Engineer: The target is a sensory transduction regulator from Micrococcales, possibly one domain of it: MTDPTSLPNFMPSTPDAGPTPNGAAASDAPVRDRILEVLKGLGIEASIDGDGDLEFAIVDDQGTSTTLFARVAEGDLALVRFFGQWQLADPVSPERNERLARCNDLTMQLNIVKLSLVQESLVVSAEHVITPNADLDILVPLSVNHILQSVGFFFQSWLPMDDAPAGPLGDA

The starting design is a 63-residue minibinder: MSDSSSGFGLVGLLLMFARRLRAFEARGEEDSPRARRVRRHFDVYAARASPEQLERFERRLNA

Predicted starting complex, target first:
């Protein structure tokens, strides 16, 4: 059964069965350090803040620099949370219930990300359990891209669209 | 400004993959399994890009 309404697949759905000659064994390096290496290979400078989180900046398609973070809880299966925070202002509704409903609707429509209202800010996060064979070279760029794309959808959803299509054919 | 439909972030994603591939090449690892997986994903997303997006990608990659 095909699912023609699904969002684009951002995660590999099947493992590539190719050989792994390096055999990067699980737990050889902390996941935070592996993510830092990937970010550096993307040309992104990252630092570790006072809480131990990775902090880095991404320039989006509009040339705007956005600060993102990666929090890693190390362990046999590490948990990684990528996240960022955006201030809310016009044209986003000042009504808490409308803000919450939009966050819920987009979280239900989008893969991987959660959109949350924290006081007067939008927080968008992507969380992953990192297995020993996780491909961080793919996961890191995709997570960053999903977050930024979701933020874009959120703010665009408040703009009056000239002759918007009848209903959201992929947008809220 | 001309990223109207679902193209938000696609140029940025392609740039990230291209830079990662350059890093593998600098280490002599362009034929490694990791580099091949990144290249495969780059090709998938590049095929989704409009001609305008590919032009912007090339400009930013060469800047």
């Amino acid at each position: 059964m095909t699912d023609p309404t699904s969002l684009p697949n951002f995660m590999p759905s099947t493992p590539d069965a190719g050989p792994t000659p390096n055999g990067a064994a699980a737990s050889d390096a902390p996941v935070r350090d592996r993510i830092l290496e990937v970010l550096k290979g993307l040309g992104i400078e990252a630092s570790i803040d006072g809480d131990g989180d990775l902090e880095f900046a991404i320039v989006d398609d509009q040339g705007t620099s956005t600060t993102l973070f990666a929090r890693v809880a190390e362990g046999d299966l590490a948990l990684v949370r990528f996240f960022g925070q955006w201030q809310l202002a016009d044209p986003v509704s000042p009504e808490r219930n409308e803000r919450l409903a939009r966050c819920n609707d987009l979280t239900m429509q989008l893969n991987i990300v959660k959109l949350s209202l924290v006081q007067e800010s939008l927080v968008v996060s992507a969380e992953h359990v990192i297995t020993p064979n996780a491909d961080l070279d793919i996961l890191v760029p995709l997570s960053v891209n999903h977050i930024l794309q979701s933020v874009g959808f959120f703010f665009q959803s408040w703009l009056p669209m000239d002759d918007a299509p009848a209903g959201p054919l992929g947008d809220a | 400004m001309s990223d109207s439909s679902s193209g938000f972030g696609l140029v940025g994603l392609l740039l990230m993959f291209a830079r990662r591939l350059r890093a593998f090449e600098a280490r002599g690892e362009e034929d490694s399994p990791r580099a091949r997986r990144v290249r495969r994903h780059f090709d998938v997303y590049a095929a989704r890009a409009s001609p305008e997006q590919l032009e912007r990608f090339e400009r930013r990659l060469n800047a």

How does it sit?

Analyst: Every structure and binding outcome here is predicted rather than measured. The binder's first helix lays Leu13, Met16 and Phe17 across a hydrophobic patch formed by target Leu42, Ile138, Pro141 and Leu142. Its second helix adds Val38, His41 and Tyr45. Around this patch, binder arginines form salt bridges with target Glu37, Asp61, Asp135 and Asp137.

Engineer: Binder Leu10, in the first helix, grazes target Asn145, while Pro33, in the second, has no stable contact. What about Leu10 to Gln with Pro33 to Val?

Analyst: Predicted affinity is lower, so the starting design remains the current lead. Gln10 still only grazes Asn145 and Val33 finds no partner. The binder shifts and its Phe24 loses its packing against target Asp137, which may contribute.

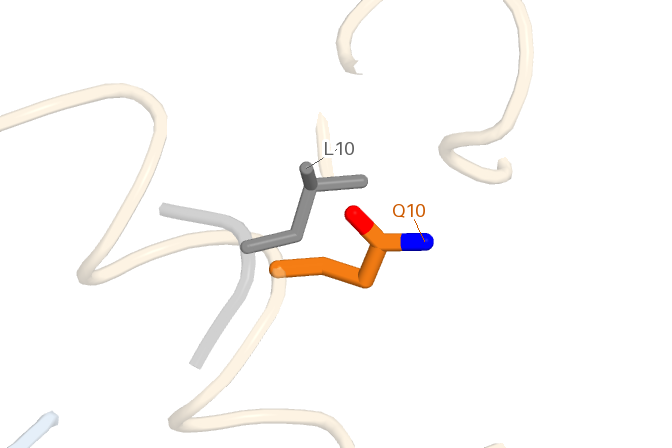
Leu10 to Gln is shown with the old side chain gray and the new one orange; target residues, blue in close-ups, are too distant to appear. Dashes in these pictures mark polar contacts in a single prediction; some don't hold up in repeat predictions, and the text doesn't count them.

Engineer: Gly12, in the binder's first helix, makes no lasting contact. What does Gly12 to Leu do?

Analyst: This variant is predicted to bind far better and becomes the current lead. Leu12 packs against target Ile58 and makes a backbone hydrogen bond to Asp61, while binder Arg60 gains a hydrogen bond to the backbone of target Asp60. Leucine probably fills unused hydrophobic space, and may also steady the helix.

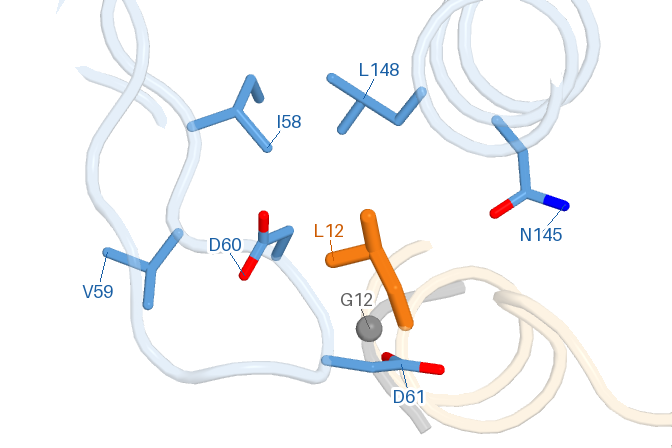
Gly12 to Leu is shown with target Ile58, Asp60, Asp61 and Asn145.

Engineer: And Gly7 to Val with Arg60 to Ala? Loop residue Gly7 has no regular partner, while third-helix Arg60 pairs with target Asp61 and hydrogen-bonds to the backbone of Val59 and Asp60.

Analyst: Predicted affinity increases, and both mutations are carried forward. Val7 rests against target Asp60 and Asp61, and Ala60 against Asp61. The added packing may outweigh the lost polar contacts, though neither mutation can be credited alone.

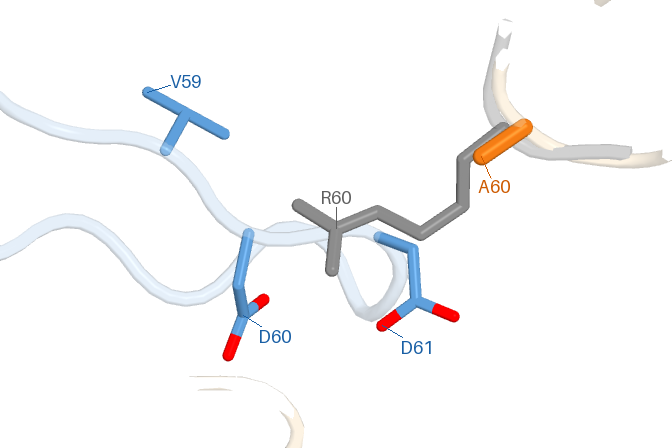
Arg60 to Ala is shown beside target Val59, Asp60 and Asp61.

Engineer: Binder Leu12 now touches target Ile58 and Asn145, and binder His41 touches Ile138. What happens with Leu12 to Gly and His41 to Phe?

Analyst: The pair is computed to be strongly unfavorable and is dropped. No reliable placement emerges, so there are no new contacts to read. Losing Leu12 is a plausible cause, given its earlier benefit, but Phe41 may contribute.

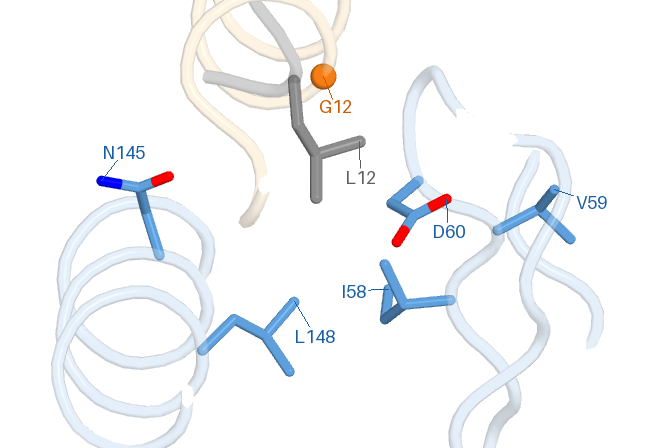
Leu12 to Gly is shown near target Ile58, Asp60, Asn145 and Leu148.

Engineer: How about Gly9 to Trp with Met16 to Ser? Gly9, in the loop, brushes target Asn145, and Met16 lies against target Leu42, Pro141 and Val144.

Analyst: Predicted affinity decreases sharply, and the current lead stands. The binding position again becomes uncertain. Serine would give up much of methionine's hydrophobic contact, and tryptophan may crowd the loop.

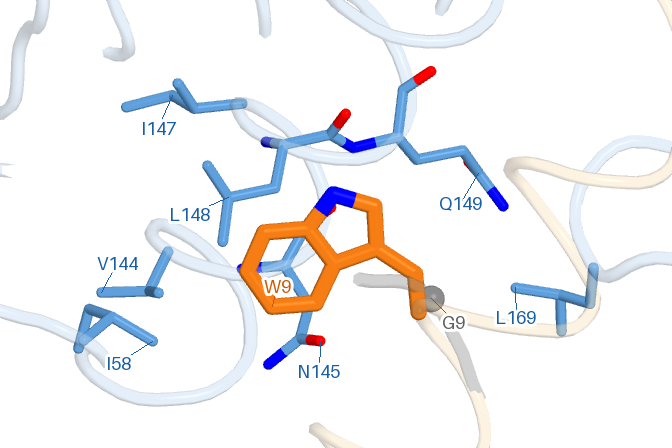
Gly9 to Trp, overlaid on the earlier pose, is shown near target Ile58, Asn145, Leu148 and Gln149.

Engineer: Binder Leu10 now has no stable contact, whereas Phe17 covers target Ile138 and Pro141. What of Leu10 to Phe with Phe17 to Met?

Analyst: That variant is predicted to bind far worse and is set aside. Phe10 gains nothing, and Met17 keeps Ile138 but loses Pro141. Aromatic rings stack well against proline, so the missing ring is a reasonable suspect, though it is not isolated here.

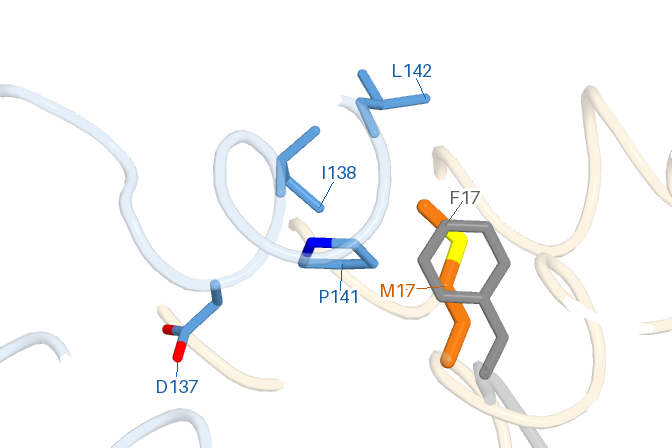
Phe17 to Met is shown with target Asp137, Ile138, Pro141 and Leu142.

Engineer: First-helix Arg20 forms salt bridges with target Glu37 and Asp137 and touches Gly41. Second-helix Val44 has no consistent partner. What about Arg20 to Leu with Val44 to Ala?

Analyst: Together they are predicted to improve binding, and both join the current lead. Leu20 nestles among target Val38, Gly41, Leu42 and Asp137, although binder Phe8 leaves target Leu148. Despite the nearby acids, this spot may suit nonpolar packing better than charge pairing. Ala44's share is unknown.

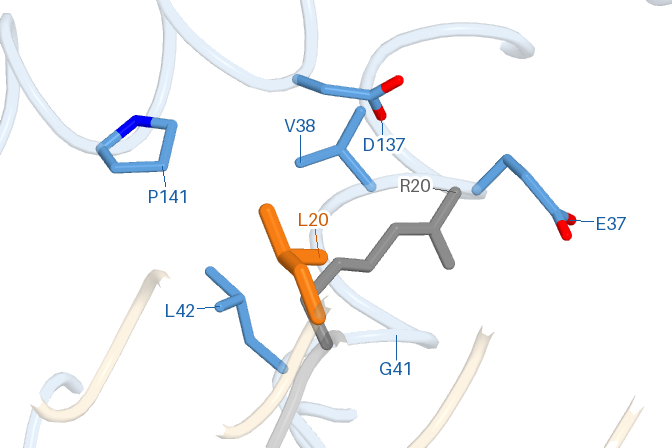
Arg20 to Leu is shown among target Glu37, Val38, Gly41, Leu42 and Asp137.

Engineer: In that pose, binder Val7 meets target Phe153, and first-helix Val11 meets target Asp61. What follows from Val7 to Gly with Val11 to Ile?

Analyst: Predicted affinity is about the same, so neither is kept. Gly7 loses the Phe153 contact, while Ile11 stays against Asp61. Either the loop contact matters little or isoleucine compensates.

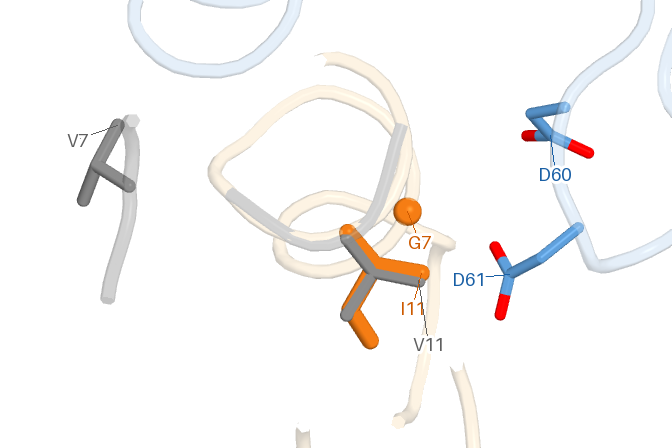
Val7 to Gly and Val11 to Ile are shown with target Asp60 and Asp61, the old binder overlaid on the new pose.

Engineer: What about Phe17 to Ser with Arg37 to Gln? Phe17 sits on target Ile138 and Pro141, and second-helix Arg37 pairs with target Asp135.

Analyst: Predicted affinity is much lower, and the current lead is retained. The variant has no dependable pose. Removing both a hydrophobic ring and a complementary charge probably costs too much, but their effects cannot be separated.

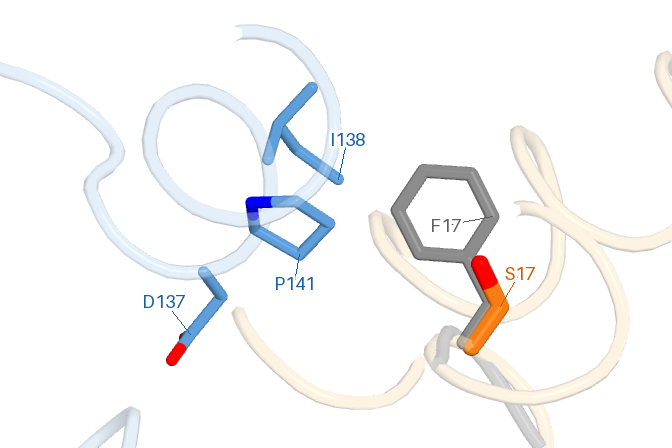
Phe17 to Ser, overlaid on the earlier pose, is shown with target Asp137, Ile138 and Pro141.

Engineer: Binder Leu20 contacts target Val38, Gly41, Leu42 and Asp137. How does Leu20 to Val fare alone?

Analyst: It is predicted to impair binding, so leucine stays. Valine keeps Leu42 and Asp137 but misses target Val38 and Gly41. It seems too short to span the site, and a new contact between binder Phe17 and target Leu142 does not make up the difference.

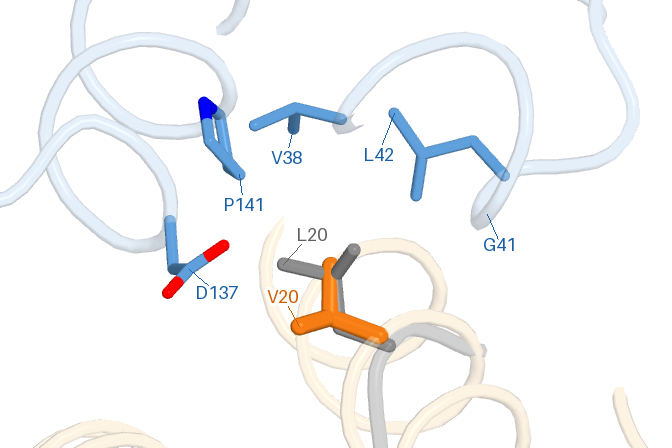
Leu20 to Val is shown with target Val38, Gly41, Leu42 and Asp137.

Engineer: At that same site, what about Leu20 to Tyr, together with Gly9 to Leu where the loop skims target Asn145?

Analyst: The combination is computed to be unfavorable and is not adopted. Tyr20 keeps leucine's partners and hydrogen-bonds to target Asp137. Leu9 reaches target Leu148 and Gln149 and makes a backbone hydrogen bond to Asn145. However, binder Arg19 loses target Leu42, and binder Val38 loses target Asp137. The added bulk may gain local contacts by displacing others.

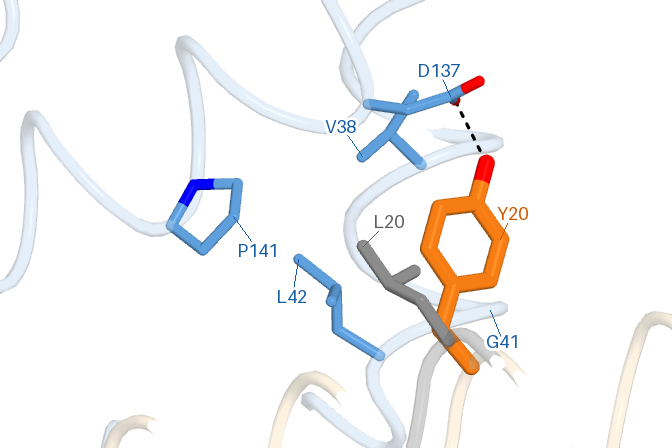
Leu20 to Tyr is shown among target Val38, Gly41, Leu42, Asp137 and Pro141.

Engineer: Glu29 lies in a binder loop without a persistent target contact. What does Glu29 to Ala change?

Analyst: Predicted affinity is essentially unchanged, and the current lead stays. Alanine finds no partner either, consistent with a position that contributes little to the interface.

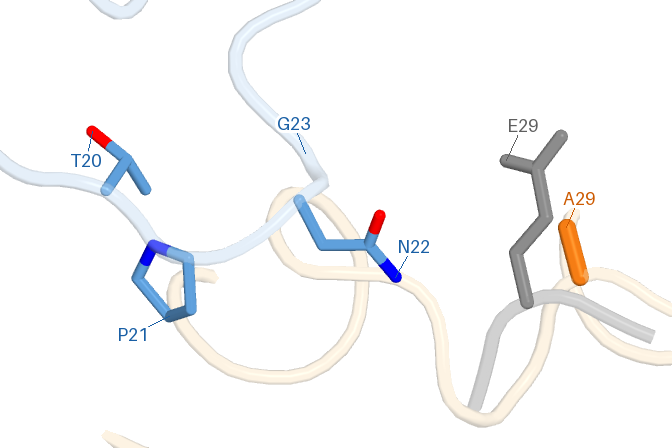
Glu29 to Ala is shown with target Thr20, Pro21, Asn22 and Gly23.

Engineer: And Val7 to Thr, where the binder rests against target Phe153?

Analyst: It is computed to be roughly neutral and is not carried forward. Thr7 only brushes target Gln149. As with glycine here, the result suggests that the Phe153 contact is dispensable.

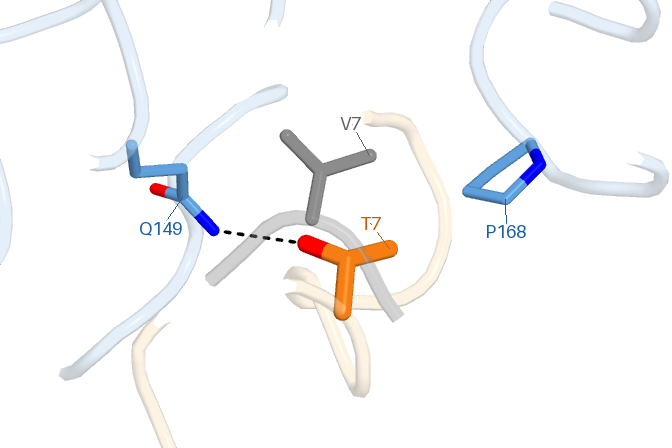
Val7 to Thr is shown near target Gln149 and Pro168, the old binder overlaid on the new pose.

Engineer: Binder Met16 touches target Leu42, Pro141, Val144 and Asn145, while loop residue Gly28 has no settled contact. What about Met16 to Tyr with Gly28 to Ile?

Analyst: This variant is predicted to bind much worse and is discarded. It cannot be placed with confidence. A rigid ring may not fit where flexible methionine does, or isoleucine may strain the loop. Both Met16 replacements fare poorly, though each comes with another mutation.

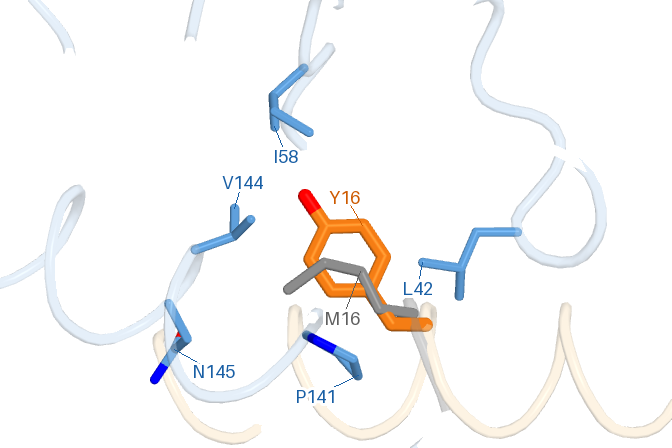
Met16 to Tyr is shown among target Leu42, Ile58, Pro141, Val144 and Asn145.

Engineer: In the first helix, Leu13 lies on target Pro141, Leu142 and Asn145, and Arg19 on target Leu42. What happens with Leu13 to Tyr and Arg19 to Asn?

Analyst: Predicted affinity decreases greatly, so both are dropped. Tyr13 hydrogen-bonds to target His146 but gives up Pro141, while Asn19 still touches Leu42. Binder Leu12 also loses target Asp60. The new hydrogen bond may be a poor exchange for leucine's close fit.

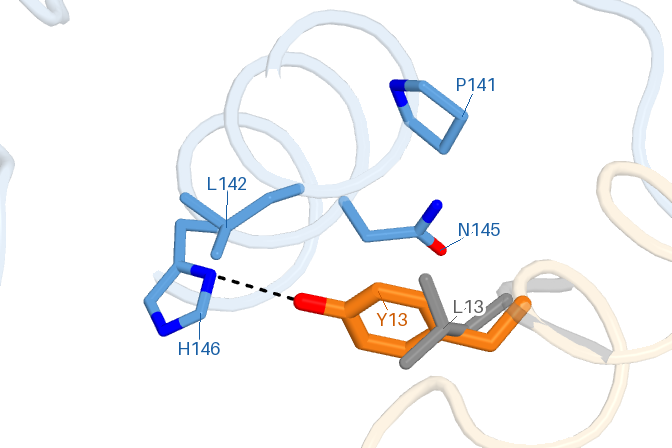
Leu13 to Tyr is shown with target Pro141, Leu142, Asn145 and His146.

Engineer: What about Leu13 to Glu on that same patch, plus Arg56 to Asn, where the third helix has a salt bridge to target Asp61?

Analyst: They are predicted to impair binding, leaving the current lead in place. Glu13 keeps Pro141 and hydrogen-bonds to Asn145 but loses Leu142, and Asn56 has no lasting contact. Binder Leu12 and Leu15 also slip off target Ile58 and Asp61, respectively. A charge on the hydrophobic patch and the missing salt bridge could each contribute.

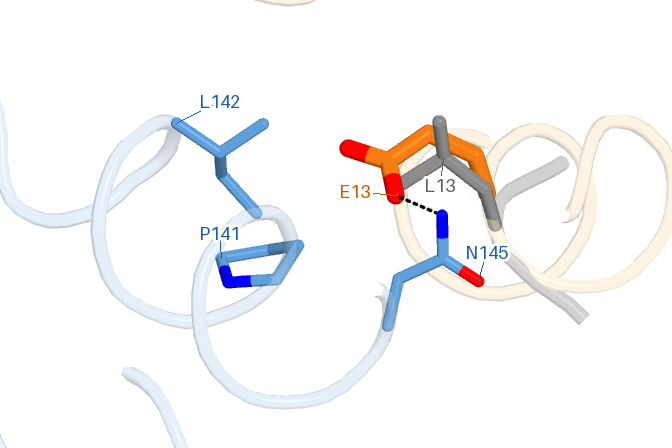
Leu13 to Glu is shown beside target Pro141, Leu142 and Asn145.

Engineer: First-helix Phe24 just reaches target Asp137, and binder Val38 sits against target Asp137 and Ile138. How do Phe24 to His and Val38 to Phe fare?

Analyst: Predicted affinity is far lower, and neither is kept. His24 hydrogen-bonds to Asp137, Phe38 retains both partners, and binder Phe8 regains target Leu148 as the pose shifts. These contacts do not explain the decline.

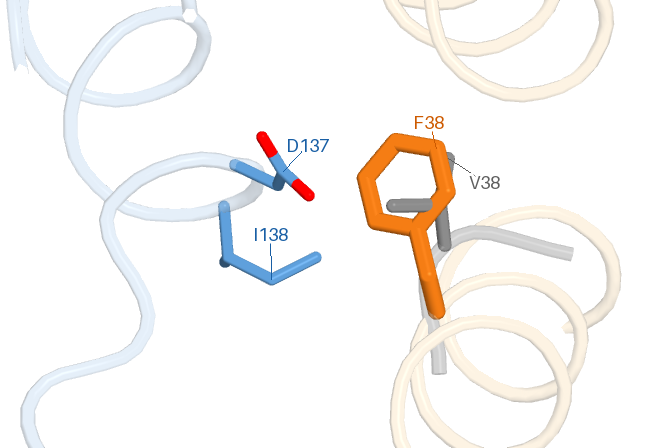
Val38 to Phe is shown against target Asp137 and Ile138.

Engineer: What about Val7 to Gly with Leu12 to Gly? Val7 touches target Phe153, and Leu12 touches target Ile58 and Asp60.

Analyst: The variant is predicted to bind worse and is not adopted. Gly7 grazes target Asp60 and Asp61, and Gly12 holds no contact. Binder Phe8 moves onto target Ile58, Asp60 and Leu148, perhaps partly replacing the leucine. Since other variants tolerate changes at position 7, losing Leu12 is the likelier cause.

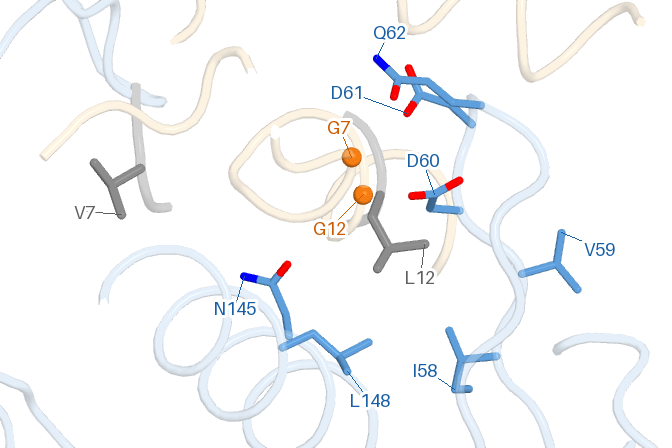
Leu12 to Gly and Val7 to Gly are shown near target Ile58, Asp60, Asp61 and Leu148.

Engineer: Which design is best overall?

Analyst: It carries Gly7 to Val, Gly12 to Leu, Arg20 to Leu, Val44 to Ala and Arg60 to Ala. It has a confidently modelled interface and is predicted to bind far better than the start: MSDSSSVFGLVLLLLMFARLLRAFEARGEEDSPRARRVRRHFDAYAARASPEQLERFERALNA

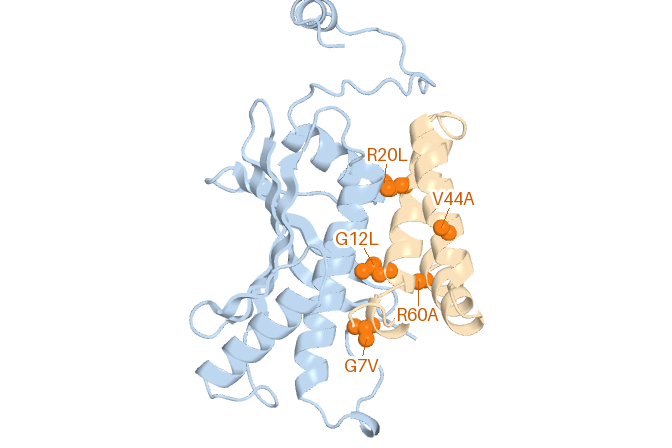
The final complex is shown with the target pale blue, the binder pale orange and the side chains that differ from the start as orange spheres.

Engineer: What does this target want from a binder?

Analyst: The predictions favor a continuous hydrophobic face on the first helix, with side chains of closely matched size. The clearest evidence, from single mutations, is for leucine at position 12, against target Ile58, and at position 20, spanning target Val38, Gly41 and Leu42. Between them, binder Leu13, flexible Met16 and aromatic Phe17 surround target Pro141, though their support comes only from paired mutations.

At the edges, the favored design keeps binder Val38 and His41 against target Ile138, and binder Arg34, Arg37 and Arg56 paired with target Asp137, Asp135 and Asp61, respectively. None of these is tested alone. Binder positions 7 and 29 appear tolerant. The predictions argue against shrinking the central side chains, making them polar or swapping in bulky tyrosine, even when that adds a hydrogen bond.